A site that mixes exposed nonpolar side chains with charged ones poses a chemical problem: a binder has to cover the greasy surface without stranding the nearby charges away from water. The target here, an archaeal MoaD family protein, offered such a site across its strands, a helix and adjoining loops. All structures were computer models, and all effects on binding were predicted from them rather than measured.

Target sequence: MVRVKLFANFREIAGTRELEIDAESVEELLKKLEESYPEFSRLYEYAIVMVNGRSVDDFSVRLEKNDVVALLPPVSGG

Starting minibinder: MSKKELVKILYEKIKELKEKAEGRGIDFENYSKKPYKSAEDAYDTYDLVDDYNWIKKDYRKYVKSGDEKDLDELIKDMEEFEEKFLNQ

The predicted pose of the binder on its target:
Amino acid sequence: MVRVKLFANFREIAGTRELEIDAESVEELLKKLEESYPEFSRLYEYAIVMVNGRSVDDFSVRLEKNDVVALLPPVSGG
Amino acid sequence: MSKKELVKILYEKIKELKEKAEGRGIDFENYSKKPYKSAEDAYDTYDLVDDYNWIKKDYRKYVKSGDEKDLDELIKDMEEFEEKFLNQ
């Protein structure tokens, strides 16, 4: 299981700060989350995705058990 | 102790958590307008502020419901916040 930390509108839509999900890549994780929370799809365009504290641009990145994926809103100024 | 006494104690402790975070440089009002170099630079601040806001939501939920499960969740989230962000 991969841990998912949800921030801002992700957190509000899901009604939780964290959840666990089976996924082997960031891309698969985002797709599975969208199946549970269809409104997530419109947030992905500008979201920042972090894996174990590092931002990722390549969503094909492989995930391992107990990895932490964070979904953040765009940060201002930067 | 009474629910009213507990609610007051929890309110003061939650306020103390915010004050400790402010003492570490967190600007709860303007943190989203601050220039950051990167997502990594901003992450700890956004994480802290969002978790603090969740604690406030937990508090309001417990005040309304009076349910022991809501109290347990509030206390758990307050302890995790302090350990994660304030007991460095």

Each mutant was made from the template, the best design up to that point. The first template was this 88-residue binder, which could not be placed reliably on the target.

## Mutant 1

The mutant carried E40T and D47F; predicted binding diminished. Both edits removed acids from the binder's second helix, but no dependable binding mode emerged, so contacts could not explain the decline.

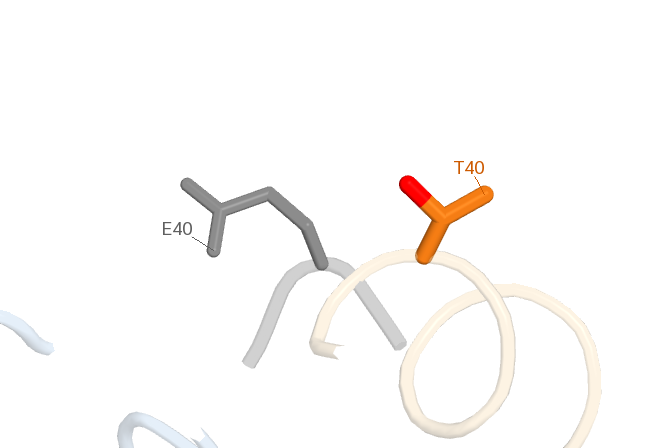
E40T, with the old binder overlaid on the new pose, the old side chain gray and the new orange; target residues, blue elsewhere, were too distant to draw. Here and below, any dashes link polar atoms that lie close in one sampled model; the text counts only contacts that most of the models share.

## Mutant 2

The thing to know about E40F with D51Y is that the pair weakened the modelled interaction. Two second-helix acids became aromatics, and the binder's placement remained too uncertain to suggest a cause.

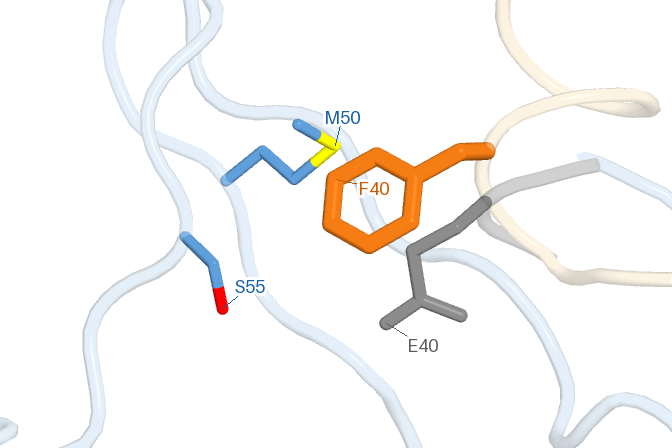
E40F near target Met50 and Ser55, with the old binder overlaid on the new pose.

## Mutant 3

From what the model said, S32M with D51E likely had little effect on binding. A nonpolar loop residue and a longer helix acid left the docking unresolved, and the template stayed.

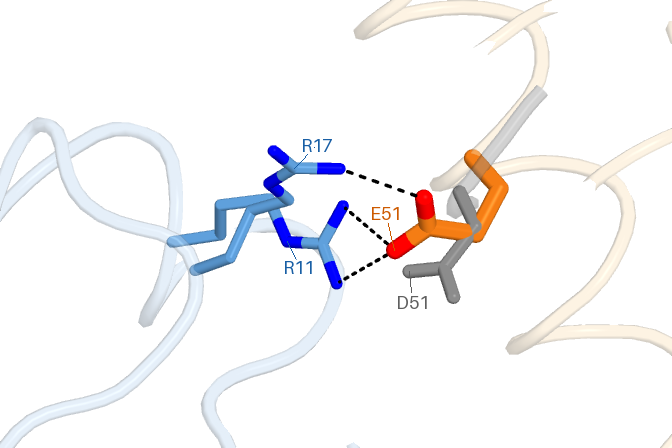
D51E near target Arg11 and Arg17.

## Mutant 4

This mutant carried S32R and D47Y; predicted binding was greatly enhanced. A well-defined complex appeared, with binder Arg32 resting against target Pro73. Binder Tyr47 lay against target Phe7 and hydrogen-bonded to target Lys5. Tyrosine offers both a ring and a polar tip, which plausibly suited this mixed surface, although neither edit was tested alone. Both entered the template.

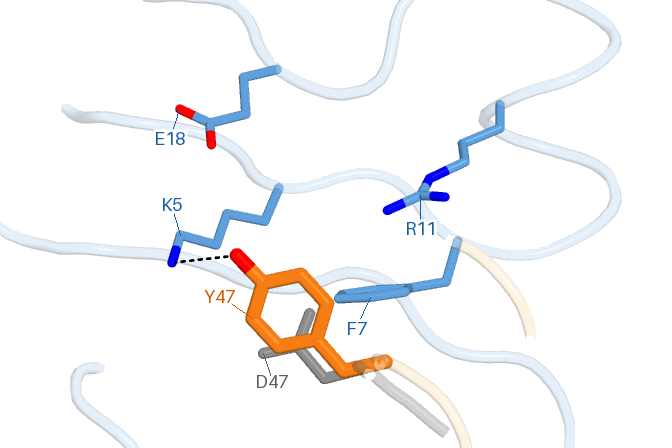
D47Y among target Lys5, Phe7, Arg11 and Glu18.

## Mutant 5

The main point about A39S with D51N is that they sharply weakened the predicted interaction. In the template, binder Ala39 grazed target Ile48, Met50, Ser55 and Val75, while binder Asp51 formed salt bridges with target Arg11 and Arg17. The mutant had no reliable placement. Neutralizing the acid, adding a hydroxyl near nonpolar residues, or both could have been responsible.

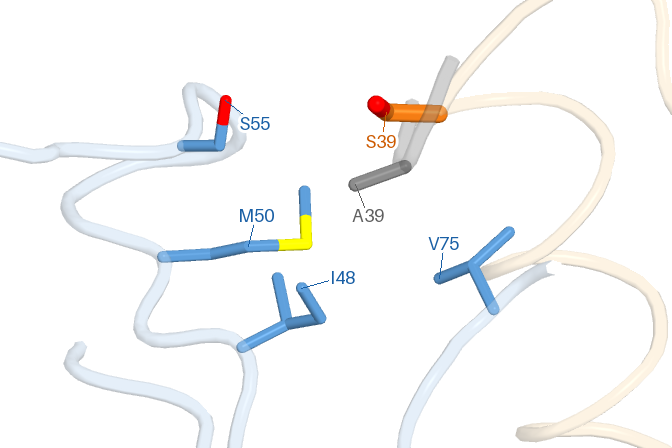
A39S, overlaid on the template's pose, near target Ile48, Met50, Ser55 and Val75.

## Mutant 6

According to the model, Y47E, K61R and E83R together likely diminished binding greatly. Binder Glu47 still met target Phe7 and now formed a salt bridge with target Lys5, while binder positions 61 and 83 remained without lasting contacts. Binder Arg32 gained contacts with target Ala8, Asn9 and Glu12, but binder Glu40 and Asp51 lost target Arg54 and Arg17, respectively. Perhaps new charge pairs could not make up for an aromatic ring.

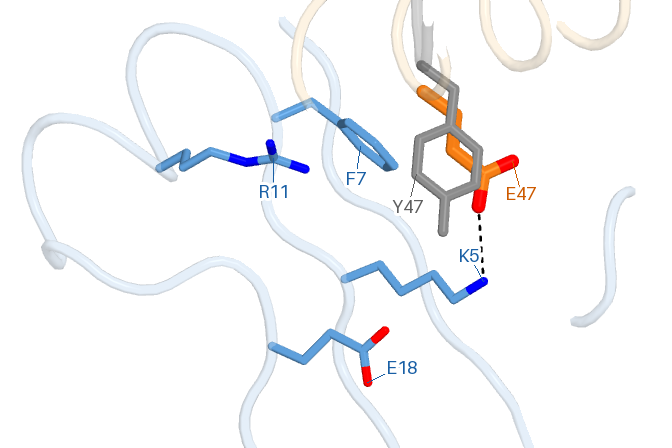
Y47E among target Lys5, Phe7, Arg11 and Glu18.

## Mutant 7

The edits were K34L and D77Y; computed binding diminished. Binder position 34 only brushed target Ser76 in either form. In the third helix, Tyr77 leaned against target Arg17 where Asp77 had made a salt bridge. That lost pairing may have mattered, though binder Glu40 also lost target Arg54, and binder Arg32 again gained target Ala8, Asn9 and Glu12.

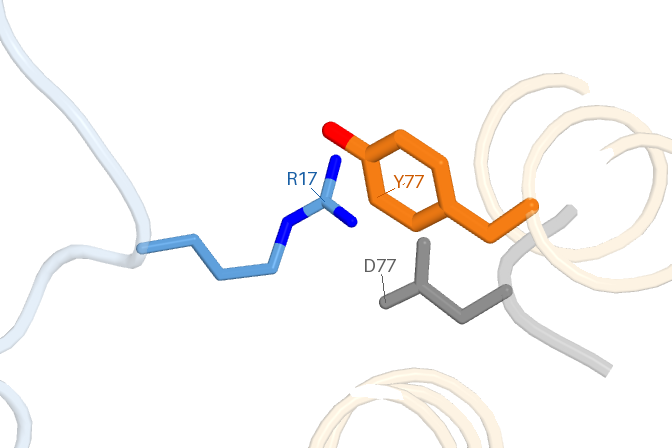
D77Y beside target Arg17.

## Mutant 8

The thing to know about E22K, A39L and W54F is that together they strengthened the predicted interaction. The binder shifted, and its Leu39 settled against target Asn52 and Val68, replacing alanine's glancing contacts. Binder Phe54 covered target Ala8 and Arg11, whereas tryptophan had covered target Arg11, Gly15, Thr16 and Arg17. Position 22, in the binder's first helix, stayed out of the interface.

Binder Arg32 gained target Leu72 and a hydrogen bond to the target's Pro73 backbone, and binder Tyr43 reached target Lys5, while binder Tyr36 and Glu40 lost contacts. The gain may have reflected this overall reseating. All three edits entered the template.

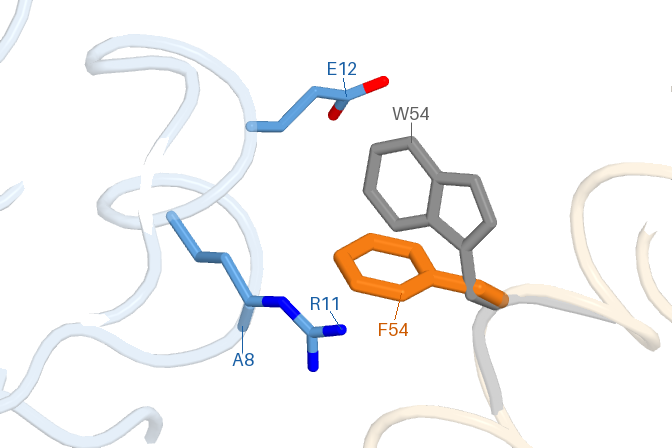
W54F near target Ala8, Arg11 and Glu12, with the old binder overlaid on the new pose.

## Mutant 9

From what the model said, R32I with Y46D likely diminished binding severely. Binder Arg32 had lain along target Leu72, Pro73 and Val75, and binder Tyr46 against target Phe7 and Leu72. The mutant no longer docked convincingly. Isoleucine's side chain cannot donate a hydrogen bond, and aspartate brings charge to a nonpolar patch, so either could have hurt.

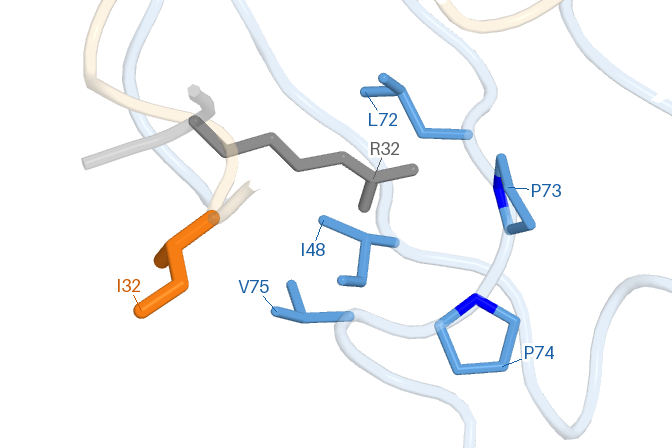
R32I, overlaid on the template's pose, near target Leu72, Pro73 and Val75.

## Mutant 10

This mutant carried R32Q and L39K; predicted binding fell steeply, and no clear binding mode survived. Glutamine may have been too short to reach the target's Pro73 backbone, while lysine put a charge where binder Leu39 had met target Asn52 and Val68.

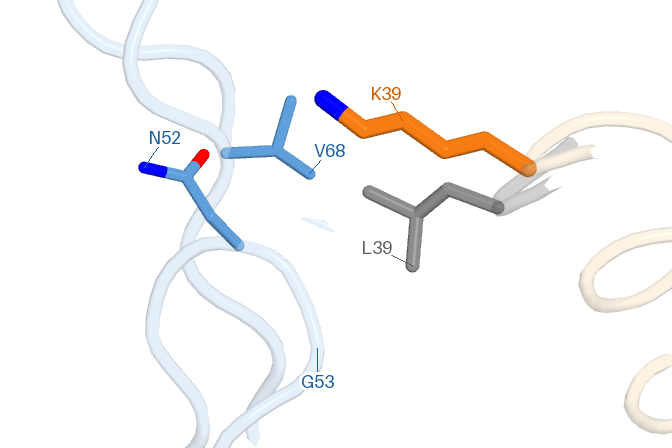
L39K, overlaid on the template's pose, near target Asn52, Gly53 and Val68.

## Mutant 11

What mattered about R32K with D51E was that the pair greatly weakened the modelled interaction. Both charges were conserved, yet the placement became uncertain. The hydrogen bond from binder Arg32 to target Pro73, or the salt bridge from binder Asp51 to target Arg11, may have required a particular side-chain shape and length.

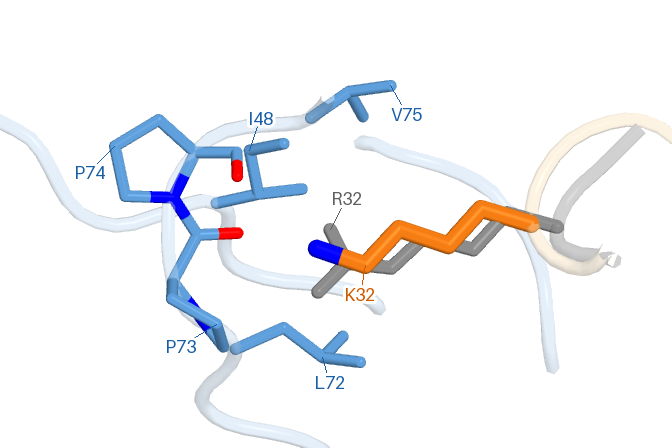
R32K, overlaid on the template's pose, near target Leu72, Pro73 and Val75.

## Mutant 12

By the model's account, R32K, Y46L and D51E likely diminished binding greatly. Again no dependable complex formed. Leucine replaced the ring that had met target Phe7 and Leu72, but the other two edits had already produced a large loss without it, so its own effect was unclear.

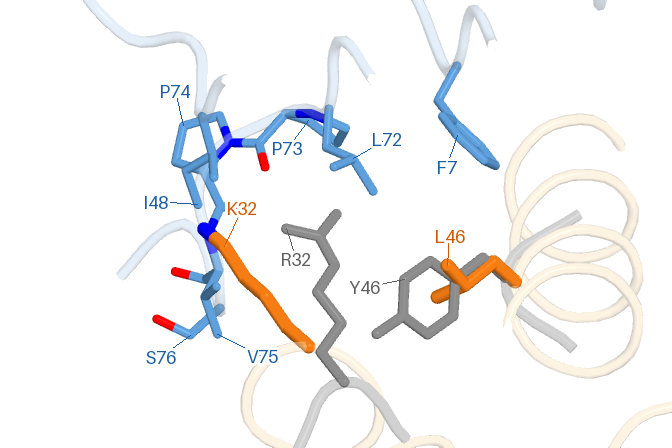
R32K and Y46L, overlaid on the template's pose, near target Phe7, Leu72, Pro73 and Val75.

## Mutant 13

The edits were D77E and F85Y; predicted binding was enhanced. Both sat in the binder's third helix. Position 77 made no persistent target contact before or after, and Tyr85 only skimmed target Arg17, which phenylalanine had not engaged. The contacts did little to explain the gain. Both edits joined the template.

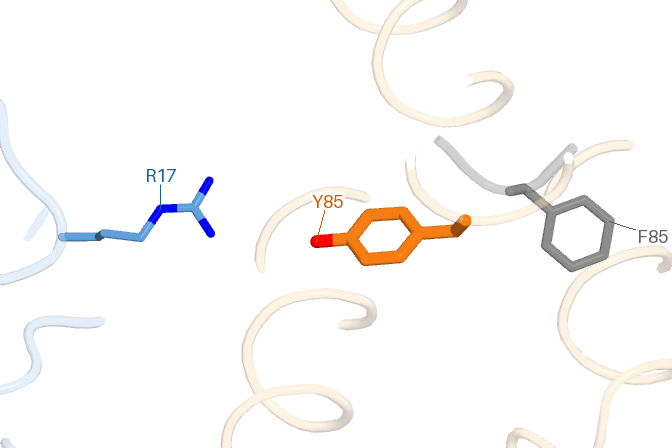
F85Y beside target Arg17.

## Mutant 14

The thing to know about L39Y with Y46F is that they weakened the computed interaction by a wide margin. Binder Tyr39 retained target Asn52 and Val68 and added Gly53, while binder Phe46 retained target Phe7 and Leu72. The contacts therefore gave no clear reason, although extra bulk at 39 or the missing hydroxyl at 46 might have contributed.

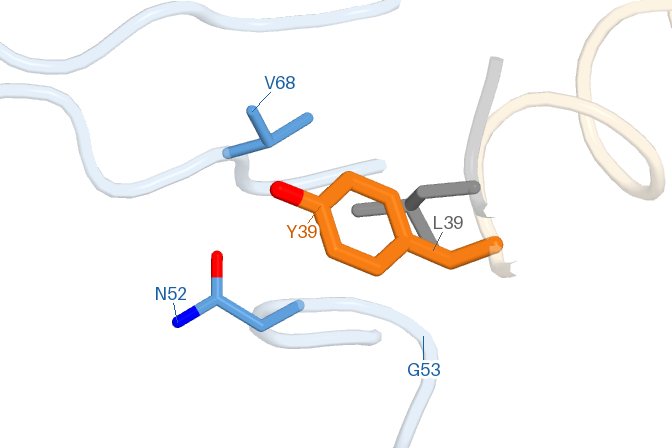
L39Y near target Asn52, Gly53 and Val68.

## Mutant 15

From what the model said, R32H, F54L and K84L likely diminished binding severely. The binder lost its defined position. Histidine may have lacked the reach to the target's Pro73 backbone, and leucine removed the ring that had covered target Ala8, Arg11 and Glu12. Any relief of repulsion between binder Lys84 and target Arg17 was apparently outweighed.

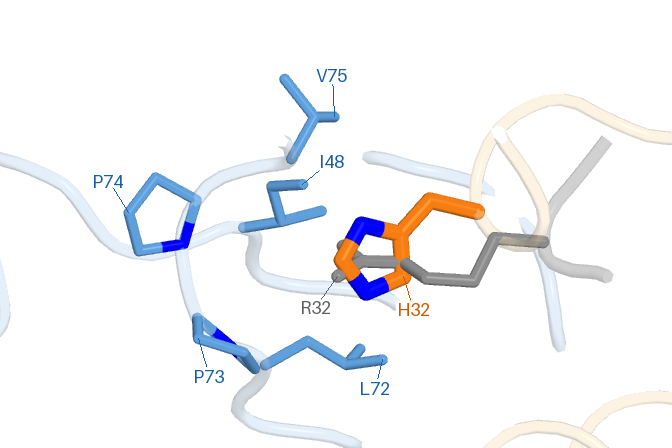
R32H near target Ile48, Leu72, Pro73, Pro74 and Val75.

## Mutant 16

This mutant carried R32K and Y47W; expected binding dropped sharply. Binder Lys32 held none of arginine's contacts with target Leu72, Pro73 and Val75. Binder Trp47 still lay against target Lys5, Phe7 and Arg17 and added Glu18. It kept tyrosine's hydrogen bond to the target backbone at Leu6 but lost the one at Arg17. Lost backbone bonds at either binder position could have contributed.

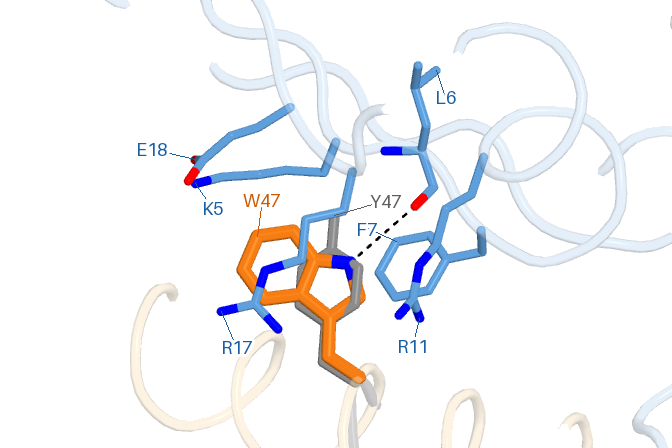
Y47W among target Lys5, Leu6, Phe7, Arg11, Arg17 and Glu18.

## Mutant 17

The main point about Y46W with K57Y is that they weakened the predicted interaction. Binder Trp46 kept target Phe7 and Leu72 and also reached Met50. Binder Tyr57, however, made no lasting contact where lysine had formed a salt bridge with target Glu12. That loss may have outweighed the extra packing.

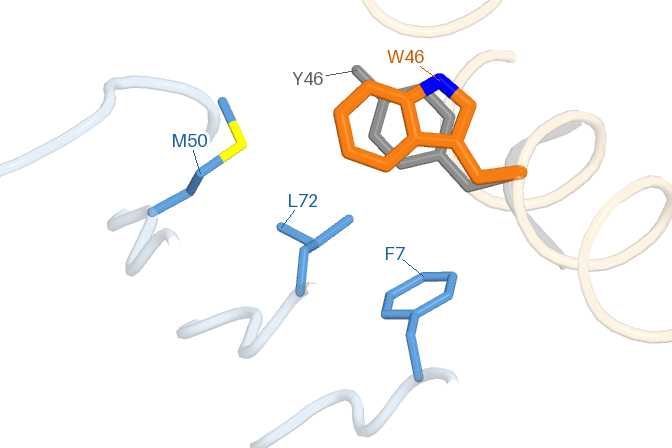
Y46W near target Phe7, Met50 and Leu72.

## The resulting design

Mutant 13 was the best overall, with far better predicted binding than the start. It carried E22K, S32R, A39L, D47Y, W54F, D77E and F85Y.

Final sequence: MSKKELVKILYEKIKELKEKAKGRGIDFENYRKKPYKSLEDAYDTYYLVDDYNFIKKDYRKYVKSGDEKDLDELIKEMEEFEEKYLNQ

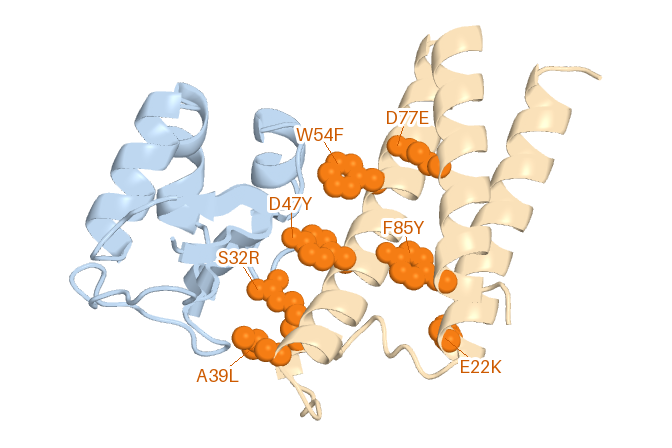
The final complex, with the target pale blue, the binder pale orange and side chains that differ from the start as orange spheres.

## What the target favored

The predictions favored a binder helix that laid aromatic rings over the target's strands. Binder Tyr43, Tyr46 and Tyr47 surrounded target Phe7, with Tyr47 also hydrogen-bonding to the target backbone. At one end, binder Leu39 supplied a medium-sized nonpolar group to target Asn52 and Val68. At the other, binder Phe54 covered target Ala8, Arg11 and Glu12.

Complementary charges bordered these rings, with binder Asp50 and Asp51 paired to target Arg11 and binder Lys57 to target Glu12. From the binder's loop, Arg32 combined packing against target Leu72 and Val75 with a hydrogen bond to the target's Pro73 backbone.

Because edits always came in groups, individual preferences remained inferences. Still, the predictions disfavored every mutant that replaced Arg32, even with lysine. They also argued against acids at binder positions 46 and 47, swapping those tyrosines for other rings, placing serine, lysine or tyrosine at 39, and disturbing the salt bridges at 51 and 57.